Researcher: A lone arginine sits at the end of a largely hydrophobic strand in this site on IscA, an Fe-S cluster assembly iron-binding protein from Acidimicrobiales. The target sequence is MLQCTPAAAATLEAVRQQNDIPDGHGVRLFPAPAPEGEVGLGIDFAAEPQADDVVTEQHGTTLMVDGQINDQLDGLTLDVVPDPSQDGNGAPQLVLRSPEG

The starting design, a 66-residue minibinder, is SSEAFKEMAKRANEKAKELRKELEKELGEPVELIFYIIFEDPKGEPYAVLFNFRYKGRPAVVKFYP

Structure prediction before any mutation:
Amino acid sequence: MLQCTPAAAATLEAVRQQNDIPDGHGVRLFPAPAPEGEVGLGIDFAAEPQADDVVTEQHGTTLMVDGQINDQLDGLTLDVVPDPSQDGNGAPQLVLRSPEG
Amino acid sequence: SSEAFKEMAKRANEKAKELRKELEKELGEPVELIFYIIFEDPKGEPYAVLFNFRYKGRPAVVKFYP
């Protein structure tokens, strides 16, 4: 399943609050149309999961992964950018890491 | 690598400014970058970026930056 570090969970919670997204919203990952007819990855805050979502709670953050893409995200980790250049005026920087082999 | 990741983050910041400008022009509405995600392959090399923008309280635009 998709994993999320404590730092990433804290960052996403800060983003939720900064954007006035209601308490109880989790983070949903879903297949989204990409240019040239490919399937990309979408991510957004959501109040509740869809019927086929794989739901986990990690470090206080609810992750809702669409069942169609859950296998593709298996073993990946959502983390925080190691050296963000933000000074508080820019958007948070996240990374989706593959497991170290 | 750490250096490749830092370079991708720098390019992502620059690209986000360009994309925001283009989206605001096309949509006629203010657009905010909420966050972006850098994708790393199993060797740890960054290969794509997903930008999460928002306008009128709705999520917008998923882009990959090779």
């Amino acid at each position: 399943m998709l994993q999320c570090t404590p730092a990433a969970a804290a960052t996403l919670e800060a983003v939720r609050q900064q954007n006035d997204i209601p308490d109880g919203h989790g983070v949903r990952l879903f297949p989204a149309p990409a240019p040239e007819g490919e399937v990309g990855l979408g991510i957004d805050f959501a109040a509740e999961p869809q019927a086929d979502d794989v739901v986990t709670e990690q470090h206080g953050t609810t992750l809702m992964v669409d069942g169609q893409i859950n296998d593709q995200l298996d073993g990946l980790t959502l983390d925080v950018v190691p050296d963000p250049s933000q000074d508080g005026n820019g958007a948070p920087q996240l990374v989706l890491r593959s497991p170290e082999g | 690598s750490s250096e490749a990741f830092k370079e991708m983050a720098k390019r992502a910041n620059e690209k986000a400014k360009e994309l925001r400008k283009e989206l605001e022009k096309e949509l006629g509405e203010p657009v905010e970058l909420i966050f972006y995600i850098i994708f790393e392959d199993p060797k740890g090399e960054p290969y794509a970026v997903l930008f999460n923008f928002r306008y009128k309280g709705r999520p917008a635009v998923v882009k990959f930056y090779p």

How do they meet?

Modeller: The binder's first strand pairs with the target strand leading to that arginine, R97, and the binder's helix and other strands make flanking contacts. Every structure and binding change here is a computed prediction, unconfirmed by measurement.

Researcher: How is binding affected by F39->V?

Modeller: It isn't, really, in the prediction. F39, on the binder's first strand, rests against target L41 and L96. Valine only grazes L96, and a few neighbouring contacts go too, so the contacts don't explain the tolerance. The starting design remains the incumbent, our best so far.

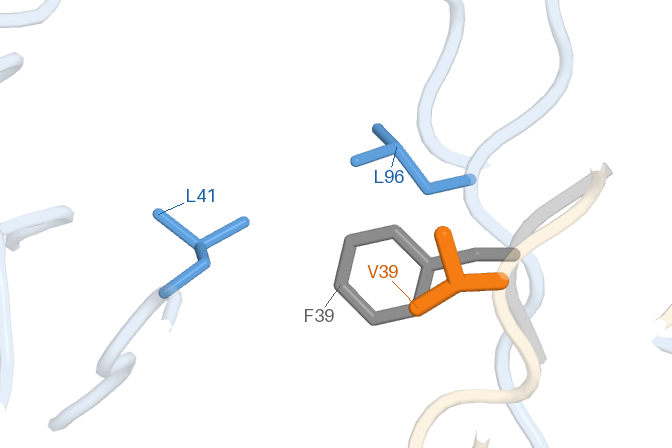
F39->V beside target L41 and L96, with the old side chain gray, the new one orange and target residues blue. These views use one predicted model apiece and draw its polar contacts as dashes; the discussion ignores those that don't recur across predictions.

Researcher: Does F5->L disrupt association with the target?

Modeller: No, association is predicted to improve. Both side chains reach from the binder's helix to target V81 and V95. Binder N13 gains contact with target D87, while binder L50 loses target L41. The smaller, flexible leucine may fit the two valines more comfortably. This variant becomes the incumbent.

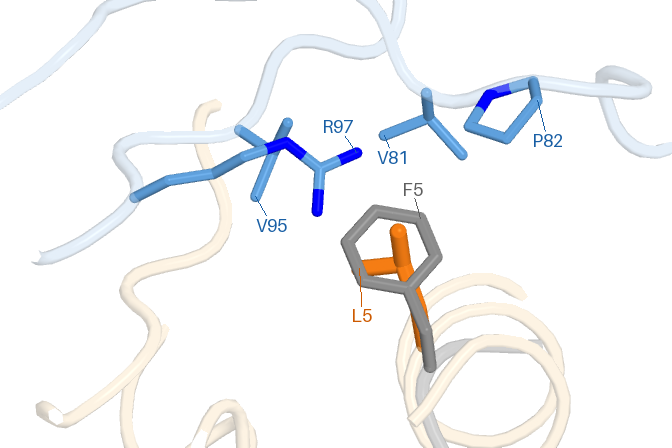
F5->L with target V81, P82, V95 and R97.

Researcher: Is it true that I38->M + D41->N would leave binding unaffected?

Modeller: No, predicted binding drops. On the first strand, M38 keeps the backbone hydrogen bonds to target L94 and L96 and adds contact with V81. In the following loop, N41 skims target S98 as aspartate does. Methionine favors strands less than isoleucine, which could matter, but neither edit is isolated. Both are dropped.

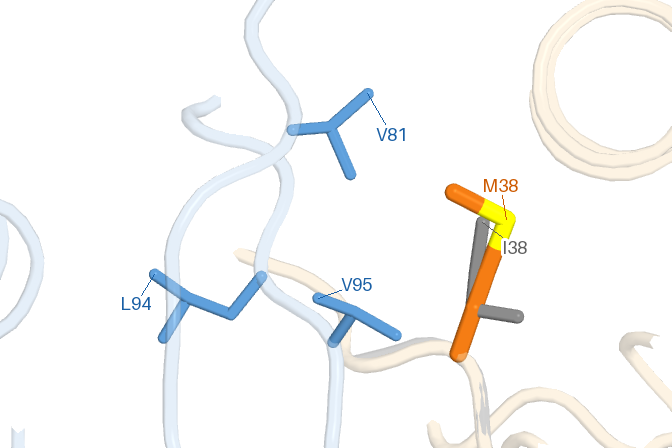
I38->M with target V81, L94 and V95.

Researcher: What's the effect of E40->Y on binding?

Modeller: Negative, and strongly so in the prediction. E40, on the first strand, forms a salt bridge with target R97, lies against V95 and pairs with the L96 backbone. With tyrosine, no reliable bound arrangement emerges. Lost charge pairing and added bulk are both plausible causes. Glutamate stays.

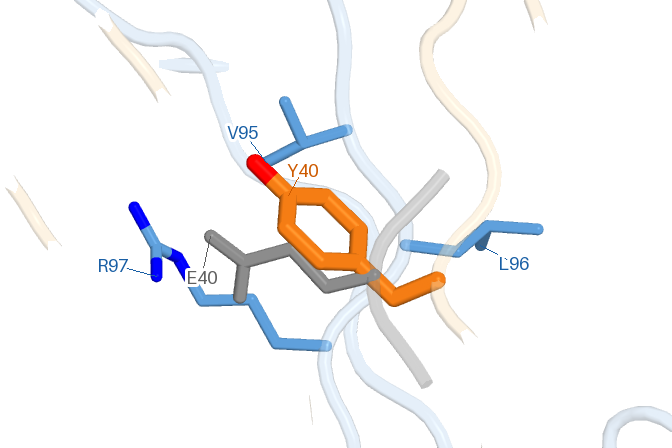
E40->Y with target V95, L96 and R97.

Researcher: How does D41->K affect binding?

Modeller: Hardly at all, as modelled. Either loop residue only brushes target S98, which probably explains why reversing the charge matters so little. Some packing shifts elsewhere, but the incumbent stands.

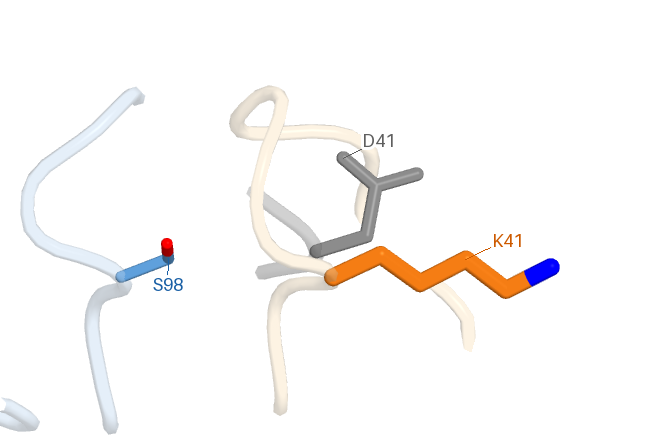
D41->K near target S98.

Researcher: Does K6->R disrupt association?

Modeller: No, predicted association is about the same. The helix's K6 forms a salt bridge with target D83, whereas arginine scarcely reaches it. That suggests this pairing contributes little. Lysine stays.

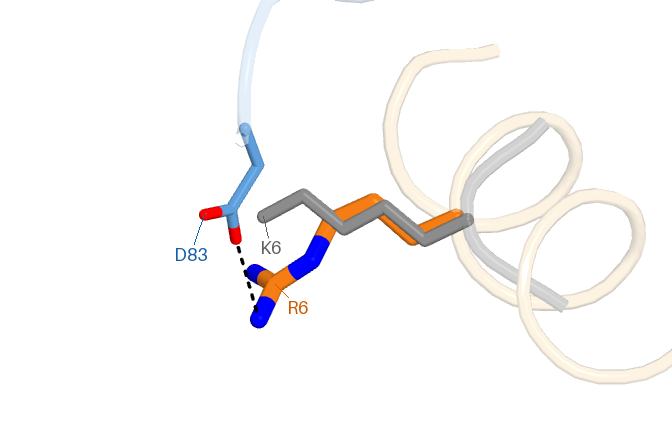
K6->R near target D83.

Researcher: Would E40->H leave binding unaffected?

Modeller: No, computed binding falls sharply. As with tyrosine, the complex cannot be placed with confidence. Both replacements put a ring where a carboxylate meets target R97, so I infer that this spot needs glutamate's charge, its shape or both. The edit is discarded.

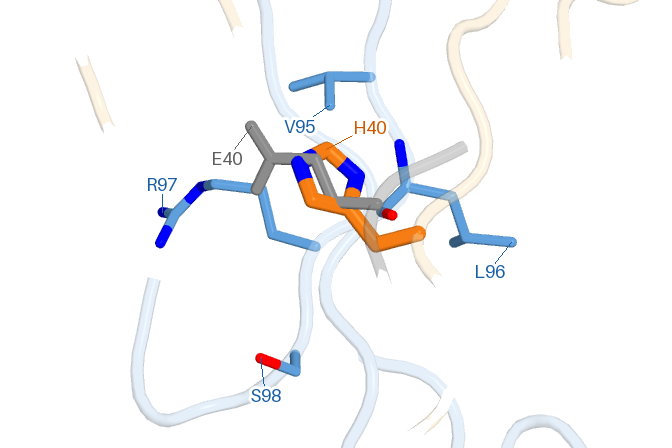
E40->H with target V95, L96, R97 and S98.

Researcher: What's the effect of Y36->S?

Modeller: Positive, by prediction. Serine keeps the first strand's backbone bonds to target P92 and L94, but gives up tyrosine's packing and hydrogen bond with Q93. Target Q93 now bonds to the backbone of binder A9, so removing the ring may let it settle against the helix. This is the new incumbent.

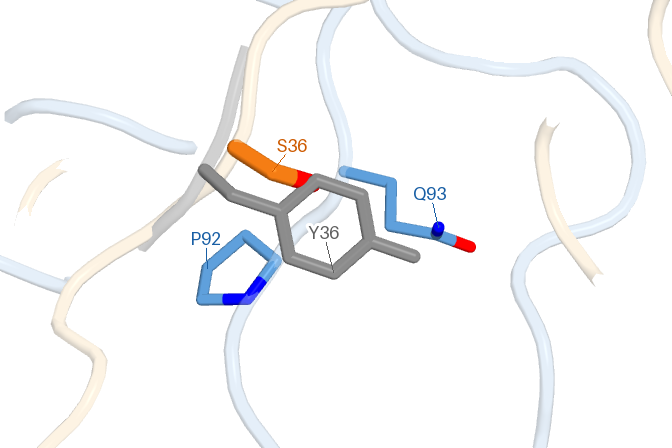
Y36->S with target P92 and Q93.

Researcher: How is binding affected by F39->E?

Modeller: Negatively, according to the prediction. Glutamate loses the ring's packing against target L41 and keeps only a glancing contact with L96. Valine loses the same packing at no evident cost, so the likelier problem is a charge beside two leucines. F39 stays.

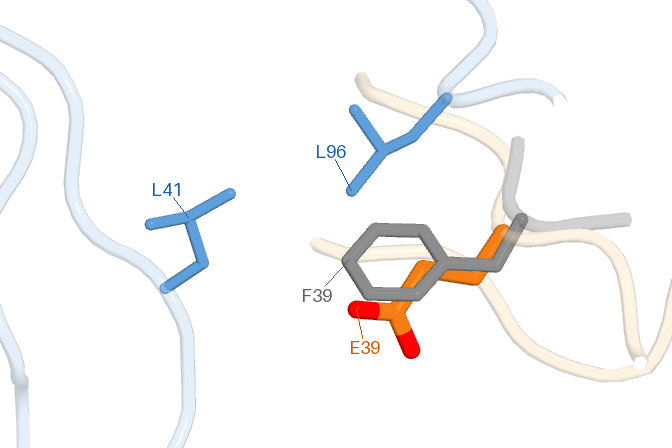
F39->E with target L41 and L96.

Researcher: Does A12->L disrupt association?

Modeller: Yes, severe disruption is predicted. The helix's A12 sits just within reach of target Q93. Leucine makes no lasting target contact, and binder N13 loses its hydrogen bond to Q93, although binder K6 gains a salt bridge with target D83. The added bulk may disturb how the helix sits. Alanine stays.

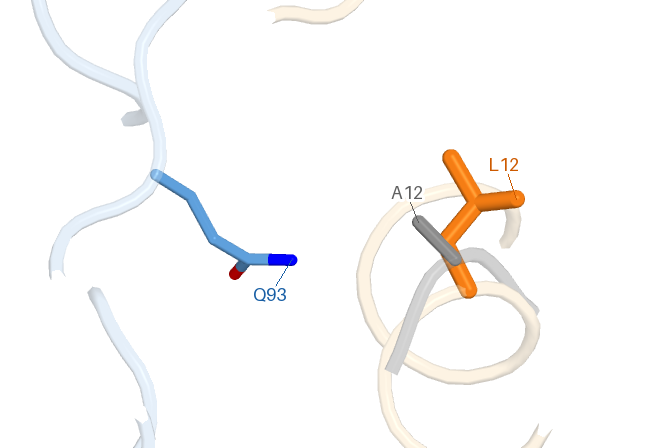
A12->L near target Q93.

Researcher: Is it true that A60->E would leave binding unaffected?

Modeller: Yes, essentially unaffected in the model. Neither residue at this third-strand position holds any contact with the target, so the charge is probably easy to accommodate. A few contacts appear elsewhere, but the incumbent is unchanged.

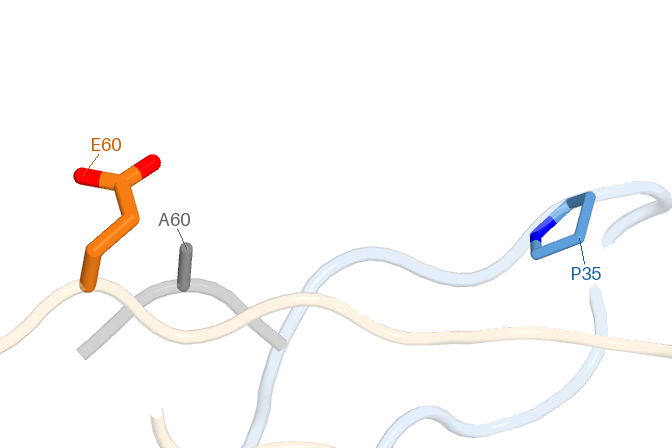
A60->E with target P35.

Researcher: And the effect of K17->R?

Modeller: Neutral, as computed. The helix's K17 lightly touches target D87 and N89, while arginine hydrogen-bonds to the D87 backbone. Both offer a positive charge to this acidic loop, which may make them interchangeable. The edit isn't kept.

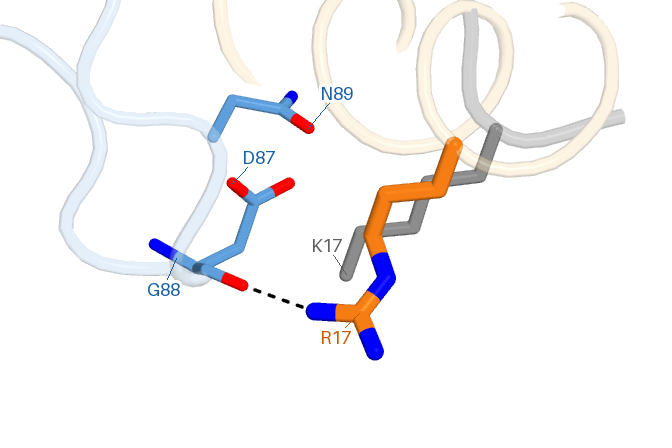
K17->R with target D87, G88 and N89.

Researcher: How is binding affected by E32->K + K63->N?

Modeller: Positively, with a large predicted gain. Neither original residue has a stable target contact. Now K32, on the first strand, hydrogen-bonds to target N19, and N63, on the third, to the backbone of target L41. Binder I34 also gains packing with target V15 and F45, and binder F35 with target L12. The new polar contacts may seat the sheet more snugly, though I can't divide the credit. Both edits enter the incumbent.

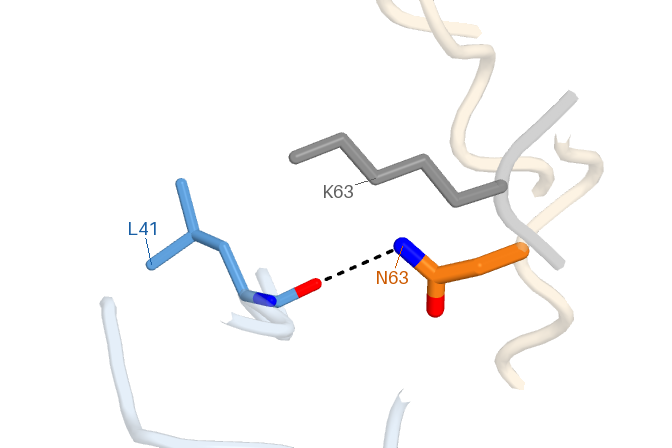
K63->N with target L41.

Researcher: Does L50->W disrupt association?

Modeller: Yes, heavily in the prediction. L50, on the second strand, lies against target G42 and I43, whereas tryptophan contacts target L41. Binder N63 loses its hydrogen bond, and binder I34 and F35 lose target F45 and L12 respectively. The large ring probably props the surfaces apart. Leucine stays.

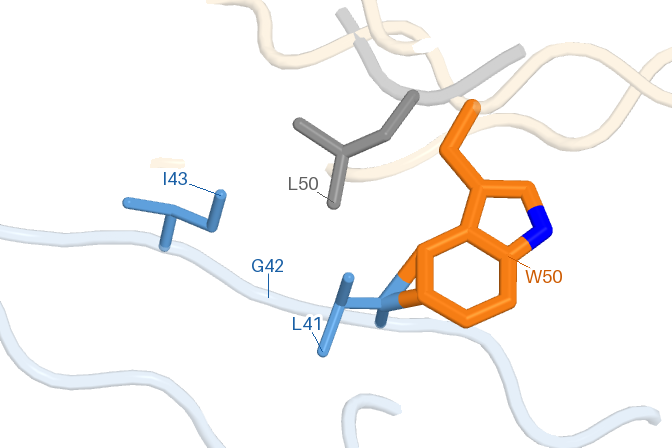
L50->W with target L41, G42 and I43.

Researcher: Would A9->K + N63->L leave binding unaffected?

Modeller: Yes, the prediction scarcely moves. On the helix, K9 trades the bond with target Q93 for contact with V81 and hydrogen bonds to the P82 and D83 backbones. L63 trades its hydrogen bond for packing against target A34, G40 and L41. Gains and losses may cancel, and neither edit is kept.

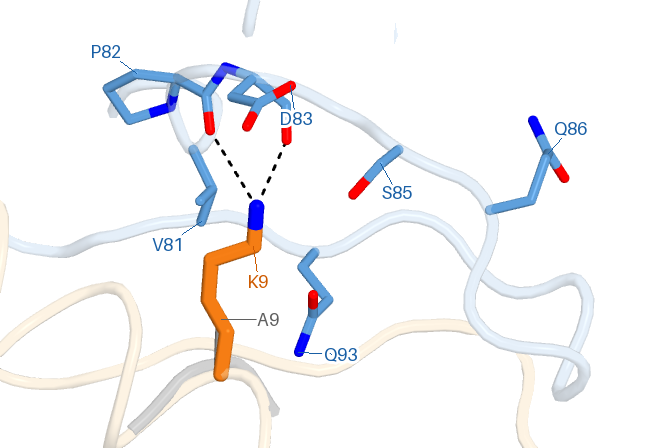
A9->K with target V81, P82, D83 and Q93.

Researcher: What's the effect of K6->R on the present incumbent?

Modeller: Neutral, in the model. This time lysine only grazes target D83 and arginine makes the salt bridge. Neither losing nor gaining that bridge shifts the outcome, which suggests it is peripheral. K6 remains.

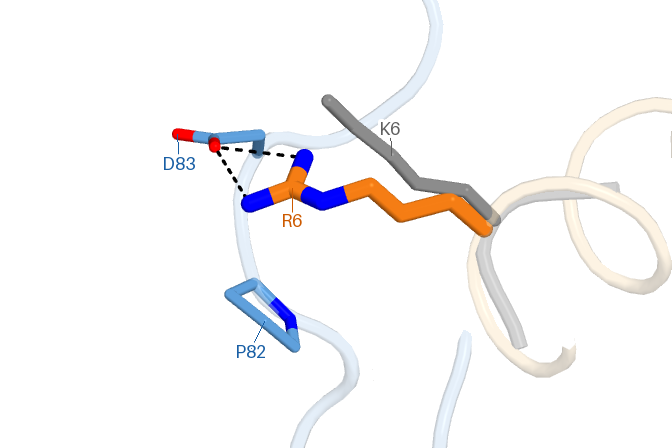
K6->R with target P82 and D83.

Researcher: How is binding affected by S36->M + N63->W?

Modeller: Negatively, as modelled. M36 keeps the strand pairing and leans on target Q93. W63 exchanges its hydrogen bond for contact with target P35, G40 and L41. Meanwhile binder I34 and F35 both lose target F45. Crowding at either position could be responsible, and both edits are dropped.

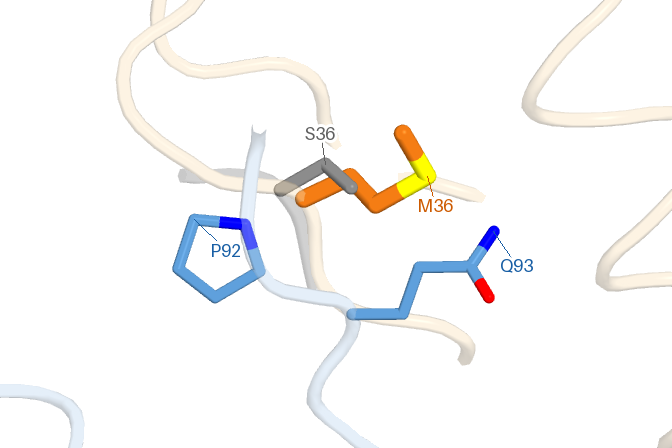
S36->M with target P92 and Q93.

Researcher: Does A9->G disrupt association?

Modeller: No, it is expected to stay about level. The hydrogen bond to target Q93 uses the binder's backbone, so glycine keeps it, and the methyl group seems dispensable. The incumbent retains alanine.

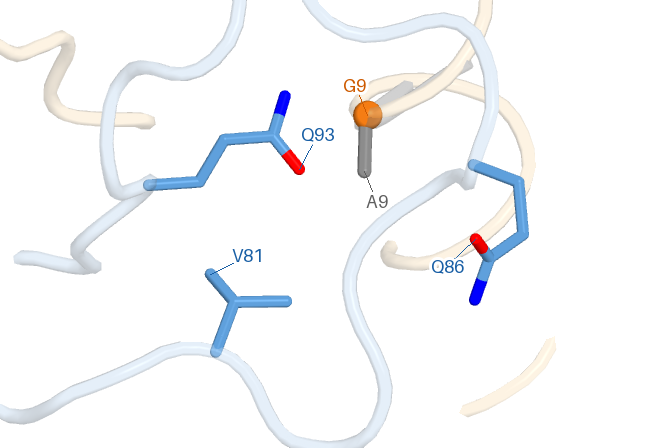
A9->G with target V81, Q86 and Q93.

Researcher: Is it true that K17->Q + R54->H would leave binding unaffected?

Modeller: No, predicted binding weakens. In this incumbent, K17 on the helix forms a salt bridge with target D87, and R54 on the second strand forms one with target D44. Glutamine loses contact, and histidine only brushes target I21 and D44. Binder N63's hydrogen bond also goes. Removing positive charge from an acidic surface is a plausible cause, though the individual effects are unknown. Neither edit is kept.

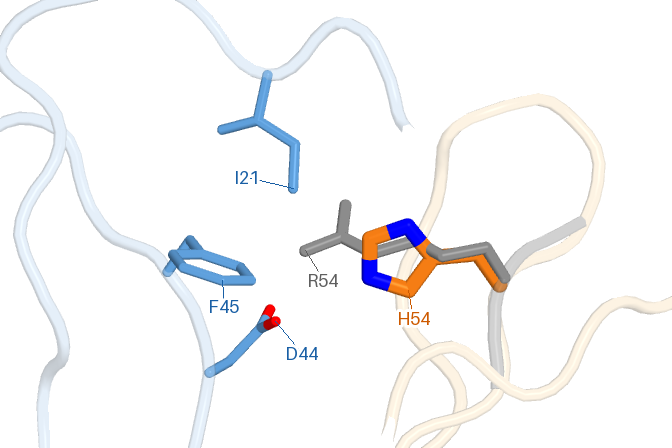
R54->H with target I21, D44 and F45.

Researcher: Which design comes out best overall?

Modeller: The one carrying F5->L + E32->K + Y36->S + K63->N. It is predicted to bind far better than the start, with a confidently modelled interface. Its sequence is SSEALKEMAKRANEKAKELRKELEKELGEPVKLIFSIIFEDPKGEPYAVLFNFRYKGRPAVVNFYP

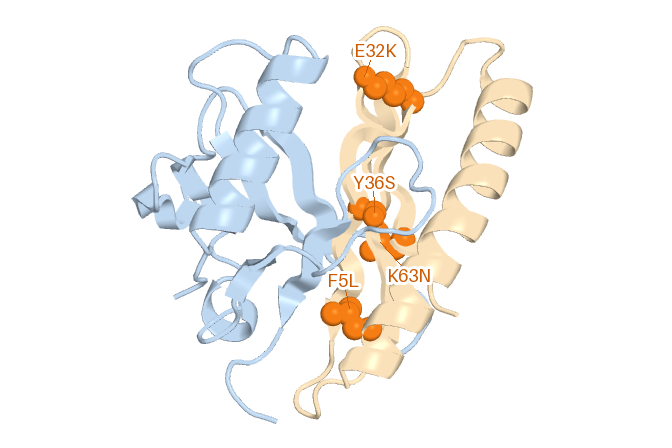
The final complex, with the target pale blue, the binder pale orange and side chains that differ from the start as orange spheres.

Researcher: What does this target want from a binder?

Modeller: The predictions favor a strand whose positions 36, 38 and 40 pair with the backbone of target P92, L94 and L96, with glutamate at 40 facing R97. Hydrophobic residues at binder 34, 35, 37 and 39 cover the patch that includes target L41, I43, F45 and L78, though 34, 35 and 37 are never varied. Leucine suits both position 5, against target V81 and V95, and position 50, against target G42 and I43.

Near target Q93, the predictions favor small residues, serine at binder 36 and alanine at 12. Around the rim they favor K32 and N63 together, bonding to target N19 and the L41 backbone, and keeping positive charges at binder 17 and 54, opposite target D87 and D44. They argue against rings at binder 40, an acid at 39 and added bulk at 12 or 50.